Researcher: The target is a baseplate spike protein, with this sequence: MGQKAIRLGTDKSTGHNGYFPVVAAQASANVLVNGKGSVRQGDSYMPHWKKDKPPHTGKATSSSSVRVNGKSAQRAGDGNSCGDTASNGSSNVRFG

The starting binder is a nanobody: QVQLQESGGGLVQPGGSLRLSCAASGFTSSTLAMSWVRQAPGEGREWVSGIVIESDAADYADSVKGRFTIARDNVKNTLYLLMDSLKSDDTAVYYCAKLETRPGGSRDVIELSWGQGTQVTVSS

Backbone model:
Amino acid sequence: MGQKAIRLGTDKSTGHNGYFPVVAAQASANVLVNGKGSVRQGDSYMPHWKKDKPPHTGKATSSSSVRVNGKSAQRAGDGNSCGDTASNGSSNVRFG
Amino acid sequence: QVQLQESGGGLVQPGGSLRLSCAASGFTSSTLAMSWVRQAPGEGREWVSGIVIESDAADYADSVKGRFTIARDNVKNTLYLLMDSLKSDDTAVYYCAKLETRPGGSRDVIELSWGQGTQVTVSS
């Protein structure tokens, strides 16, 4: 069973270590899922915060076999470089 | 060289409104996101709102949803925070933050820059 495609500015991550869930701030300009850019390995997420700690940003990771603009397409369950996890995703587009 | 200048803060009664501005002079066009962050006396910084530049997707902390609106003007290179129904809990210094990438070679550098802040005081 494939996993849900992650979309620009839409699909909130799980958050990690008390840092709140965030959406991708970067994605494909021309490969769209439900009208929004498909998030790819290396694409940046919004910064996120935890009380009394500096903010940080993460970059999408993925090992999916689907390529978008030559990069692995991120799916729900794939990680981010900071330890966050991509979540939610398109209800009707899946990548295997 | 990146200059973020917040303005529009001030003293306001509860229930009042303010519009904060953040002028982003002297920076590149590689901006990924803009955010408003605030710091109340004796507290750490708290995220208030953010916007994804490419999509205009906006999000808000639960404490300000329905009362605050983030907006931007790409022509003027200005970020706004429209604050309505202000409460004493909103008293803080408000900072504008910019997330940008500097494409070059095979790796992007992700940087988060801050302004100097503008004071908002909601006095009951």
């Amino acid at each position: 069973m494939g996993q849900k495609a992650i979309r620009l500015g839409t699909d909130k991550s799980t958050g990690h270590n008390g840092y709140f869930p965030v959406v991708a701030a970067q994605a494909s300009a021309n490969v769209l899922v439900n009208g929004k850019g498909s998030v790819r390995q290396g694409d940046s997420y919004m910064p996120h915060w935890k009380k009394d700690k500096p903010p940080h940003t993460g970059k999408a990771t993925s090992s999916s076999s689907v390529r978008v603009n030559g990069k692995s397409a991120q799916r729900a369950g794939d990680g981010n470089s900071c330890g966050d996890t991509a979540s939610n995703g398109s209800s009707n587009v899946r990548f295997g | 060289q990146v200059q973020l200048q917040e303005s529009g803060g001030g003293l306001v009664q509860p229930g009042g409104s303010l519009r904060l501005s953040c002028a982003a002079s002297g920076f590149t066009s590689s901006t990924l996101a803009m955010s408003w962050v605030r710091q109340a006396p004796g507290e750490g910084r708290e995220w208030v709102s953010g916007i994804v530049i490419e999509s205009d997707a906006a999000d808000y902390a639960d404490s300000v949803k329905g009362r605050f609106t983030i907006a931007r003007d790409n022509v003027k290179n200005t970020l706004y925070l429209l604050m309505d129904s202000l409460k004493s809990d909103d008293t803080a210094v408000y900072y504008c933050a910019k997330l940008e990438t500097r494409p070059g070679g095979s790796r992007d550098v992700i940087e988060l820059s801050w302004g100097q802040g503008t004071q908002v005081t909601v006095s009951s």

Where do they meet?

Modeller: Every structure and binding effect here is a computed prediction, not a measurement. Numbering runs sequentially along each chain, without an antibody scheme. The site consists of target loops. The binder's CDR1 meets target Q26 and M46; CDR2 covers target L8, G9, K12, A25 and M46; and CDR3 reaches target S44, P47, P55, T57 and K59. The binder's framework rests against target F20 and W49.

Researcher: Binder L32, in CDR1, lies against target Q26. What does L32T do to complex formation?

Modeller: It is predicted to be strongly disfavoured, and no reliable pose emerges. Threonine is shorter, more polar and branched near the backbone, so it may be unable to reproduce leucine's packing. The starting design remains the parent sequence, which changes only when a mutant improves on it.

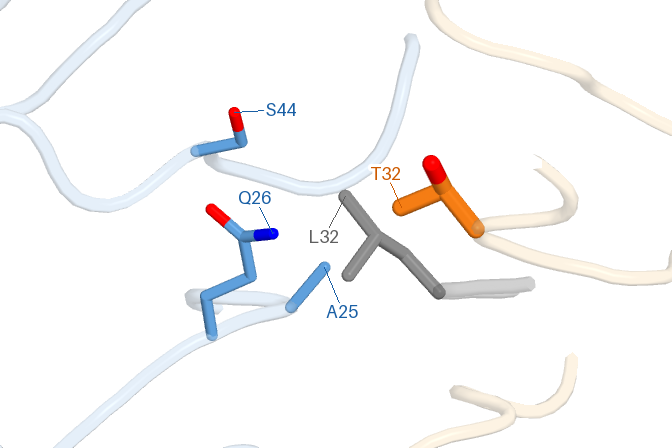
L32T is shown near target A25, Q26 and S44, with the old side chain gray, the new one orange and target residues blue. Only one of the repeated predictions is pictured each time, with dashes for its possible hydrogen bonds; the text goes by what most predictions agree on, which may be fewer bonds.

Researcher: In CDR3, T101 grazes target Q26, while L112 rests on target P47 and P55. Would T101L/L112E make the complex more or less stable?

Modeller: Far less stable in the prediction, with no dependable pose. Placing a charge against two nonpolar proline rings is a plausible cost, though T101L could contribute.

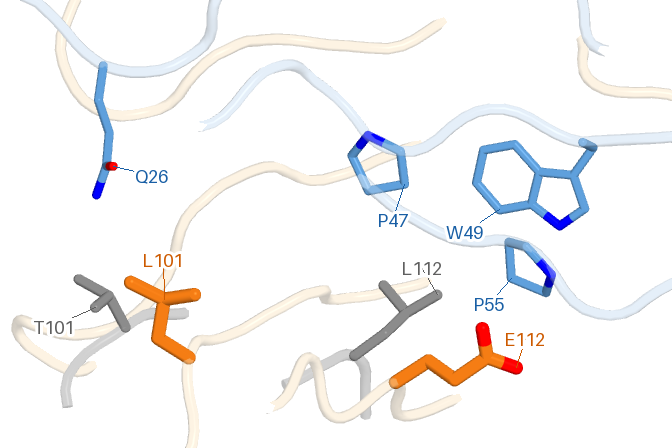
T101L/L112E is shown with target Q26, P47, W49 and P55.

Researcher: Binder T101 has that slight contact with target Q26, and S106, also in CDR3, has no lasting partner. Does T101S/S106G reduce binding?

Modeller: No, predicted binding increases, and this becomes the parent sequence. S101 still only brushes target Q26 and G106 makes no steady contact, so contacts don't explain the gain. The smaller residues might let the loop settle more easily.

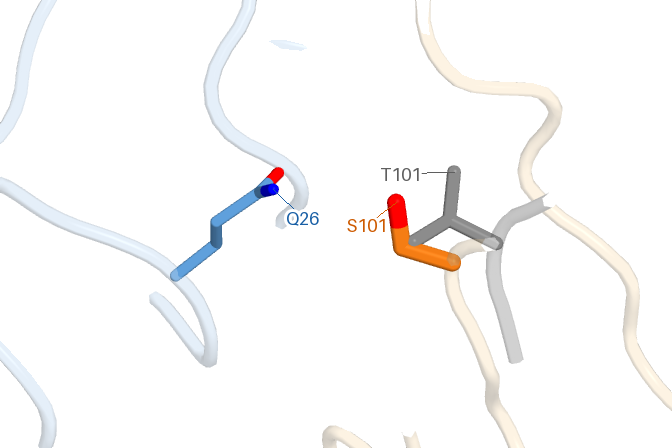
T101S is shown beside target Q26.

Researcher: In CDR2, G50 skims target M46 and S55 sits against target L8. Would G50S/S55P bind less well than the parent sequence?

Modeller: Yes, it is expected to bind less well. S50 still skims target M46, and P55 reaches target L8, G9 and K36. However, binder A57, L99 and L112 lose their respective contacts with target G9, T57 and P55. Adding proline or removing glycine may restrict the backbone enough to disturb the wider fit.

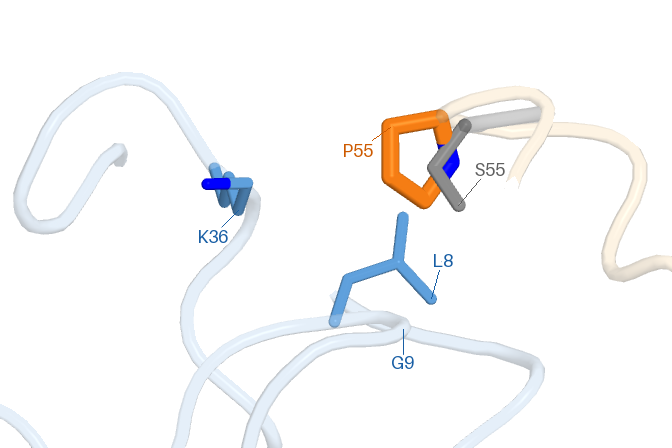
S55P is shown with target L8, G9 and K36.

Researcher: Binder L112 leans on target P47 and P55. Which binds more tightly, the L112Y mutant or the parent sequence?

Modeller: Neither; they are predicted to be about equivalent, so the parent sequence stays. Y112 keeps target P47 and trades P55 for W49, while binder L99 leaves target T57 and binder I110 leaves target S44. The new aromatic contact may offset those losses.

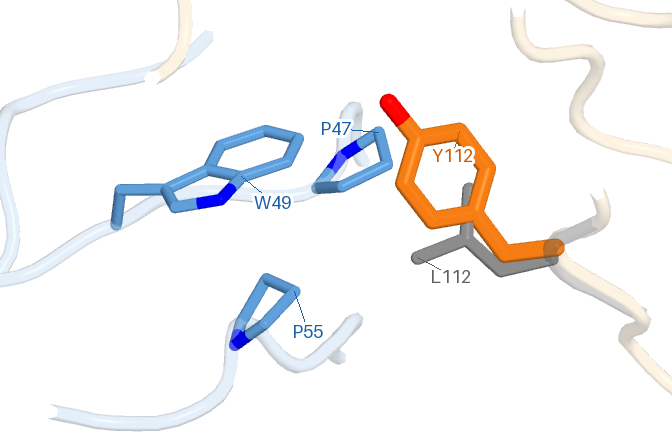
L112Y is shown with target P47, W49 and P55.

Researcher: Binder L32 meets target Q26, and I110 in CDR3 meets target S44. Does L32I/I110F strengthen binding?

Modeller: No, modelled binding gets much weaker, and the binder's placement is uncertain. Both residues stay hydrophobic, which suggests a problem of shape: isoleucine branches earlier than leucine, and phenylalanine needs more room. Either could be responsible.

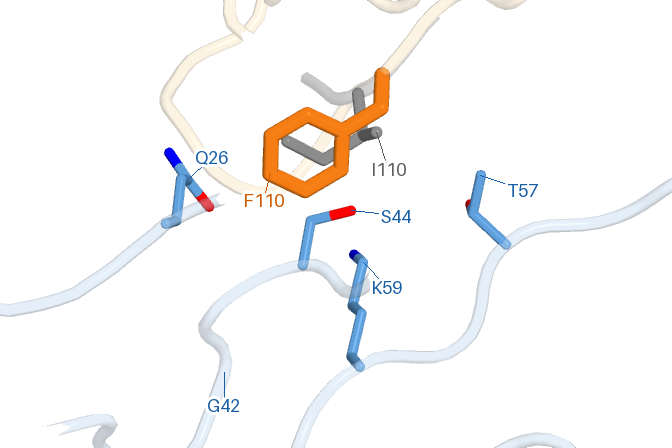
I110F is shown with target S44, T57 and K59.

Researcher: D59 in CDR2 forms a salt bridge with target K12. How does D59G affect complex formation?

Modeller: It is predicted to be heavily disfavoured, with no trustworthy pose. Glycine removes the carboxylate that pairs with the lysine, which is the likely cost, although it may also loosen the backbone.

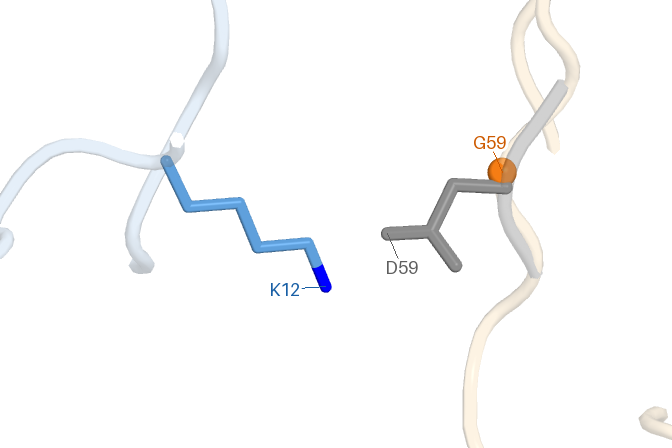
The D59G mutant is laid onto the earlier design's pose, beside target K12.

Researcher: E54 in CDR2 lies on target L8, and binder D59 pairs with target K12. With E54M/D59S, would the complex be more or less stable?

Modeller: Less stable, as computed. M54 keeps target L8, but S59 has no steady partner and binder I110 loses target S44. The missing salt bridge is again a likely cause, though methionine's effect cannot be separated.

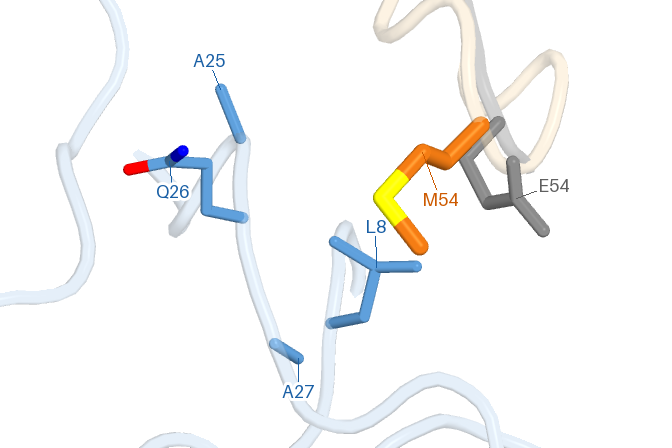
E54M is shown with target L8, A25, Q26 and A27.

Researcher: V52 in CDR2 nestles among target L8, A25 and M46, and binder S55 also touches that leucine. Does V52S/S55E reduce binding?

Modeller: Yes, predicted binding falls sharply, leaving no convincing pose. Serine probably fills that nonpolar patch poorly, and the added glutamate may carry its own cost.

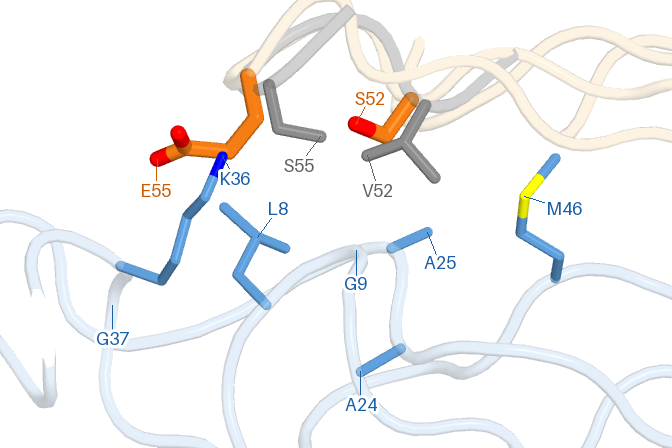
V52S/S55E is shown with target L8, A25, K36 and M46.

Researcher: I51 in CDR2 hardly reaches target M46. Would I51N bind less well than the parent sequence?

Modeller: Yes, it is predicted to bind far less well. N51 retains the marginal contact and binder I110 loses target S44, which scarcely explains so large a drop. Isoleucine here probably supports CDR2 from within the nanobody, a role that suits a polar amide poorly.

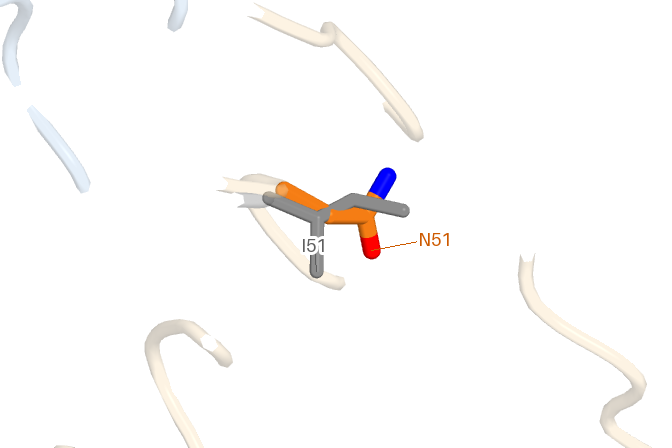
I51N is shown with no target residue near enough to draw.

Researcher: Binder L32 and S55 touch target Q26 and L8, respectively. Which binds more tightly, L32F/S55R or the parent sequence?

Modeller: The parent sequence, by a wide predicted margin. The mutant has no well-defined pose. Both replacements are bulkier and could crowd the interface, but their effects are not distinguished here.

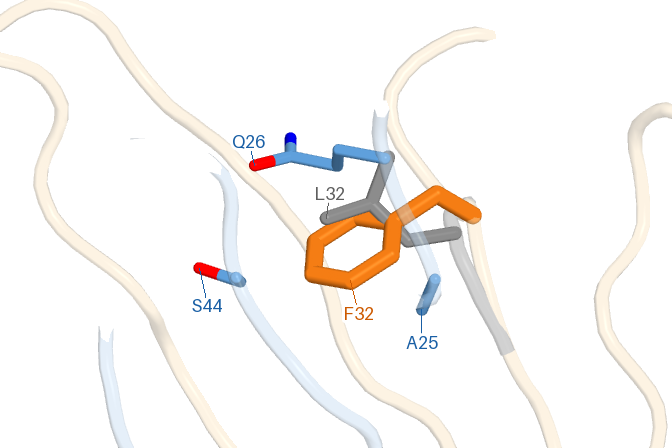
L32F is shown with target A25, Q26 and S44.

Researcher: Binder L32 rests on target Q26, and binder V52 on target L8, A25 and M46. Does L32Y/V52N strengthen binding?

Modeller: No, binding is expected to be much weaker, and no pose is reliable. Tyrosine may be too large for leucine's place, while asparagine brings a polar group to a patch whose side chains offer it little hydrogen bonding.

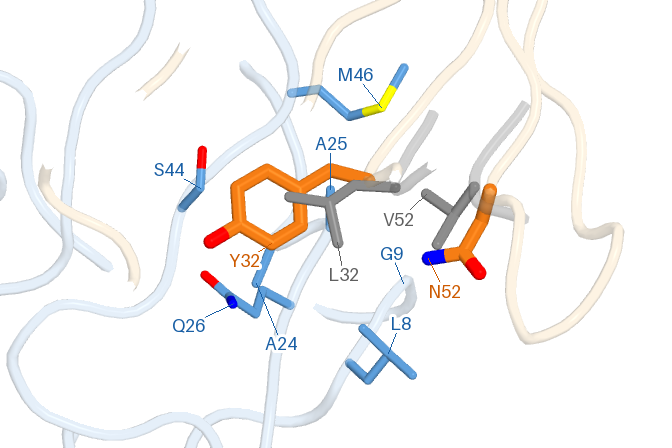
The L32Y/V52N mutant is laid onto the earlier design's pose, with target L8, A25, Q26 and M46.

Researcher: Binder L32 contacts target Q26, while binder G50 just brushes target M46. What does L32F/G50A do to complex formation?

Modeller: It is predicted to be strongly disfavoured. The binder shifts, putting F32 against target S44, P47 and T57, while A50 still brushes target M46. The backbone of binder G106 hydrogen-bonds to target S81, and binder R107 meets target H56. But binder A33, E54 and A57 lose target M46, L8 and G9, and binder K65 approaches the likewise positive target K12. The new contacts apparently cannot repay the disrupted fit.

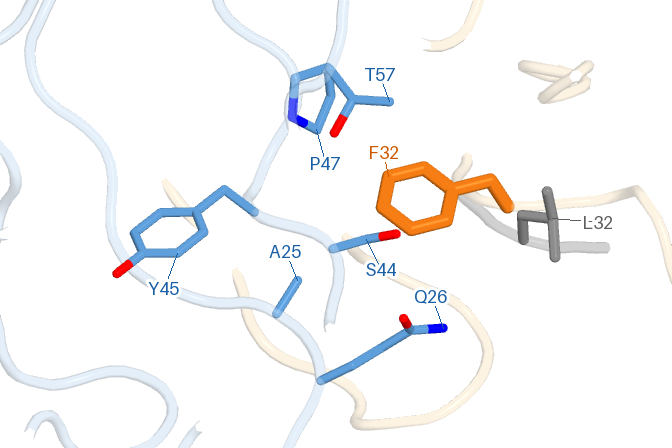
L32F is shown with the old binder laid onto the new pose, near target Q26, S44, P47 and T57.

Researcher: Binder V52 touches target L8, A25 and M46, and binder S101 grazes target Q26. Would V52I/S101N make the complex more or less stable?

Modeller: Much less stable, by prediction. I52 keeps target L8 and A25 but loses M46, binder A57 loses target G9, and N101 still only grazes target Q26. One extra carbon may be too much at position 52, though S101N could also be at fault.

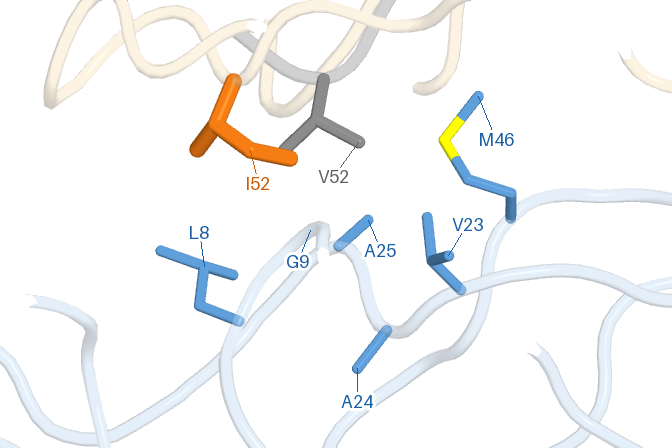
V52I is shown with target L8, G9, A25 and M46.

Researcher: Binder D59 pairs with target K12, and L99 in CDR3 lies against target T57. Does D59I/L99I reduce binding?

Modeller: Yes, computed binding drops greatly, without a dependable pose. Isoleucine cannot form the salt bridge, which fits the other losses at position 59. The effect of L99I alone remains unknown.

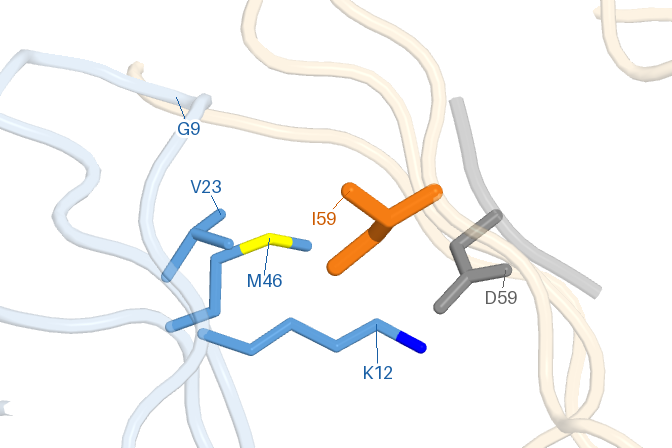
D59I is shown with target G9, K12, V23 and M46.

Researcher: S35 in CDR1 lightly touches target M46, P47 and W49, and binder S55 rests on target L8. Would S35G/S55N bind less well than the parent sequence?

Modeller: No, about as well in the prediction, so it is not carried forward. N55 stays against target L8 and hydrogen-bonds to its backbone, while G35 has no lasting contact. Binder L99 loses target T57, and binder K65 nears the like charge of target K12. Gains and costs may cancel.

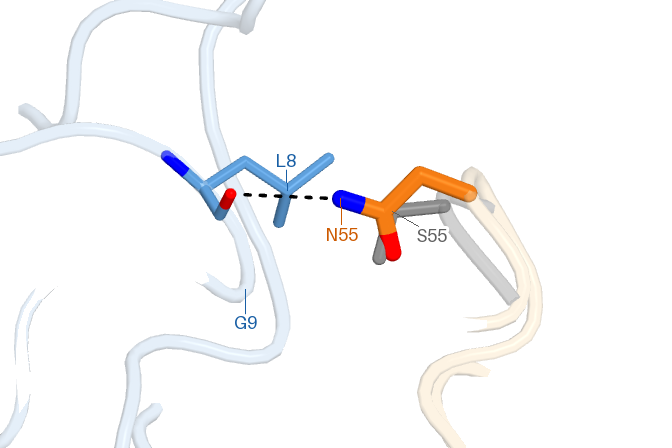
S55N is shown with target L8 and G9.

Researcher: Binder S55 and I110 contact target L8 and S44, respectively. Which binds more tightly, S55M/I110Q or the parent sequence?

Modeller: Neither; predicted binding is similar, and the parent sequence stays. M55 spreads over target L8, G9 and K36. Q110 lies against target S44 and K59 and hydrogen-bonds to target T57. The cost of ordering two flexible side chains might absorb the benefit of these contacts.

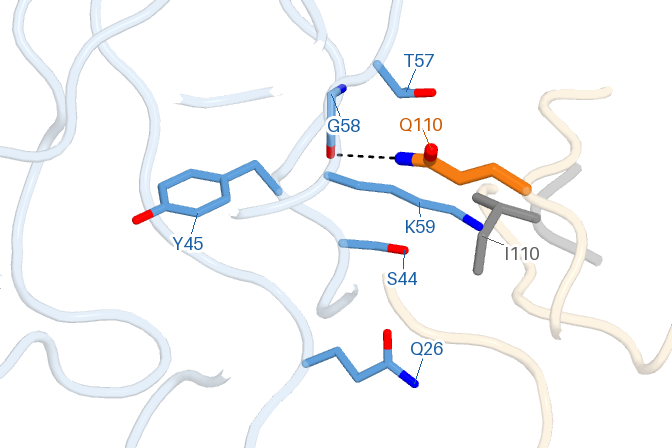
I110Q is shown with target S44, T57 and K59.

Researcher: Binder L99 sits against target T57. Does L99H strengthen binding?

Modeller: Yes, predicted binding strengthens, and L99H joins the parent sequence. H99 touches both target P47 and T57, and binder D108 gains a hydrogen bond to target S44 and a salt bridge with target K59. Binder I110 moves from target S44 to P47, while binder L112 releases target P47 and P55. The flat, polar ring seems to help by letting CDR3 settle differently.

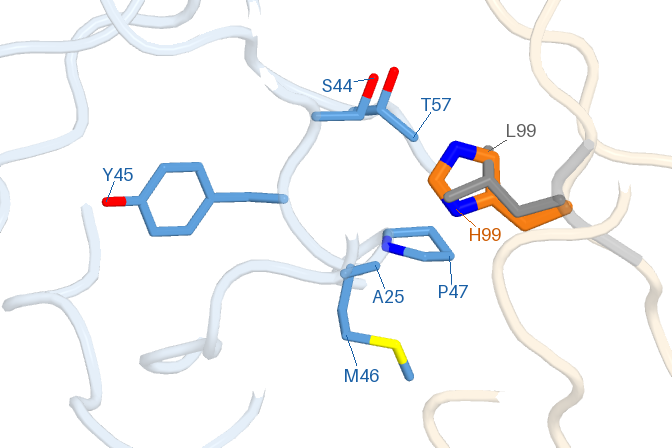
L99H is shown with target S44, M46, P47 and T57.

Researcher: A33 in CDR1 touches target M46, and binder E54 touches target L8. How does A33S/E54R affect complex formation?

Modeller: It is predicted to be favoured, so both mutations are kept. S33 stays on target M46. R54 keeps target L8 and adds hydrogen bonds to the backbone of target A27 and S28. Arginine's reach and hydrogen-bond donors suit backbone carbonyls, a plausible explanation, although neither mutation is assessed alone.

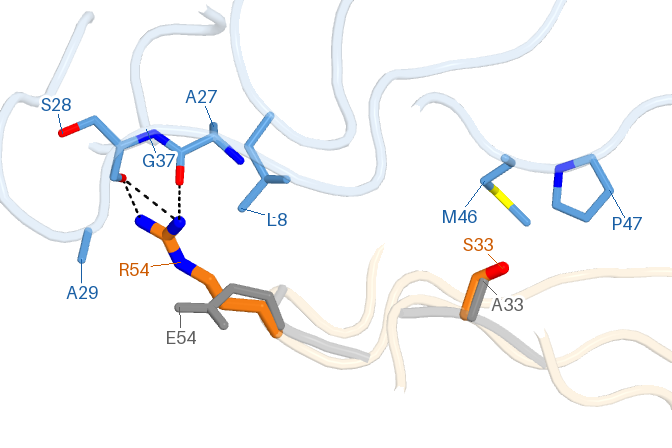
A33S/E54R is shown with target L8, A27, S28 and M46.

Researcher: Which design is best overall?

Modeller: The one carrying A33S/E54R/L99H/T101S/S106G. It is predicted to bind far better than the start, with a confidently modelled interface. Its sequence is: QVQLQESGGGLVQPGGSLRLSCAASGFTSSTLSMSWVRQAPGEGREWVSGIVIRSDAADYADSVKGRFTIARDNVKNTLYLLMDSLKSDDTAVYYCAKHESRPGGGRDVIELSWGQGTQVTVSS

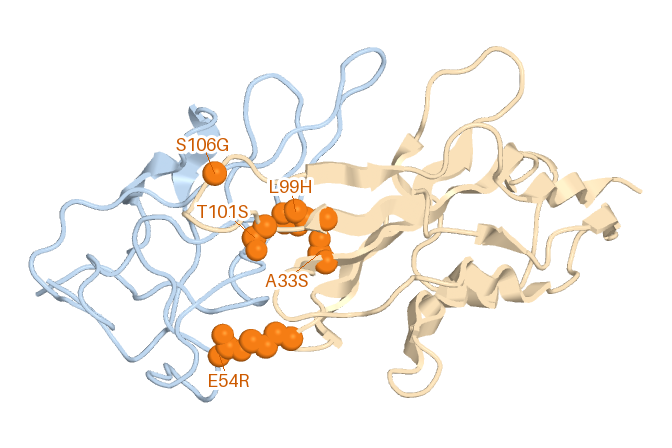
The final complex is shown with the target pale blue, the binder pale orange and side chains that differ from the start as orange spheres.

Researcher: What does this target want from a binder?

Modeller: The predictions favour closely fitted nonpolar side chains flanked by specific polar contacts. That means leucine at binder position 32 against target Q26, valine at 52 against target A25 and M46, and aspartate at 59 for target K12. In CDR3, they favour histidine at 99 against target P47 and T57, with binder D108 engaging target S44 and K59, and binder I110 covering target P47, P55, H56 and T57. Binder S33 with R54, and S101 with G106, are favoured as pairs. Framework V37 and W47 cover the target's aromatic patch at F20 and W49, though no mutant probes them.

The clearest things to avoid are threonine at 32, asparagine at 51 and loss of the acid at 59. Other replacements at 32 and 52, and glutamate at 112, also fare badly, but only paired mutants speak to those. Extra contacts alone, as at position 55, do not ensure better predicted binding.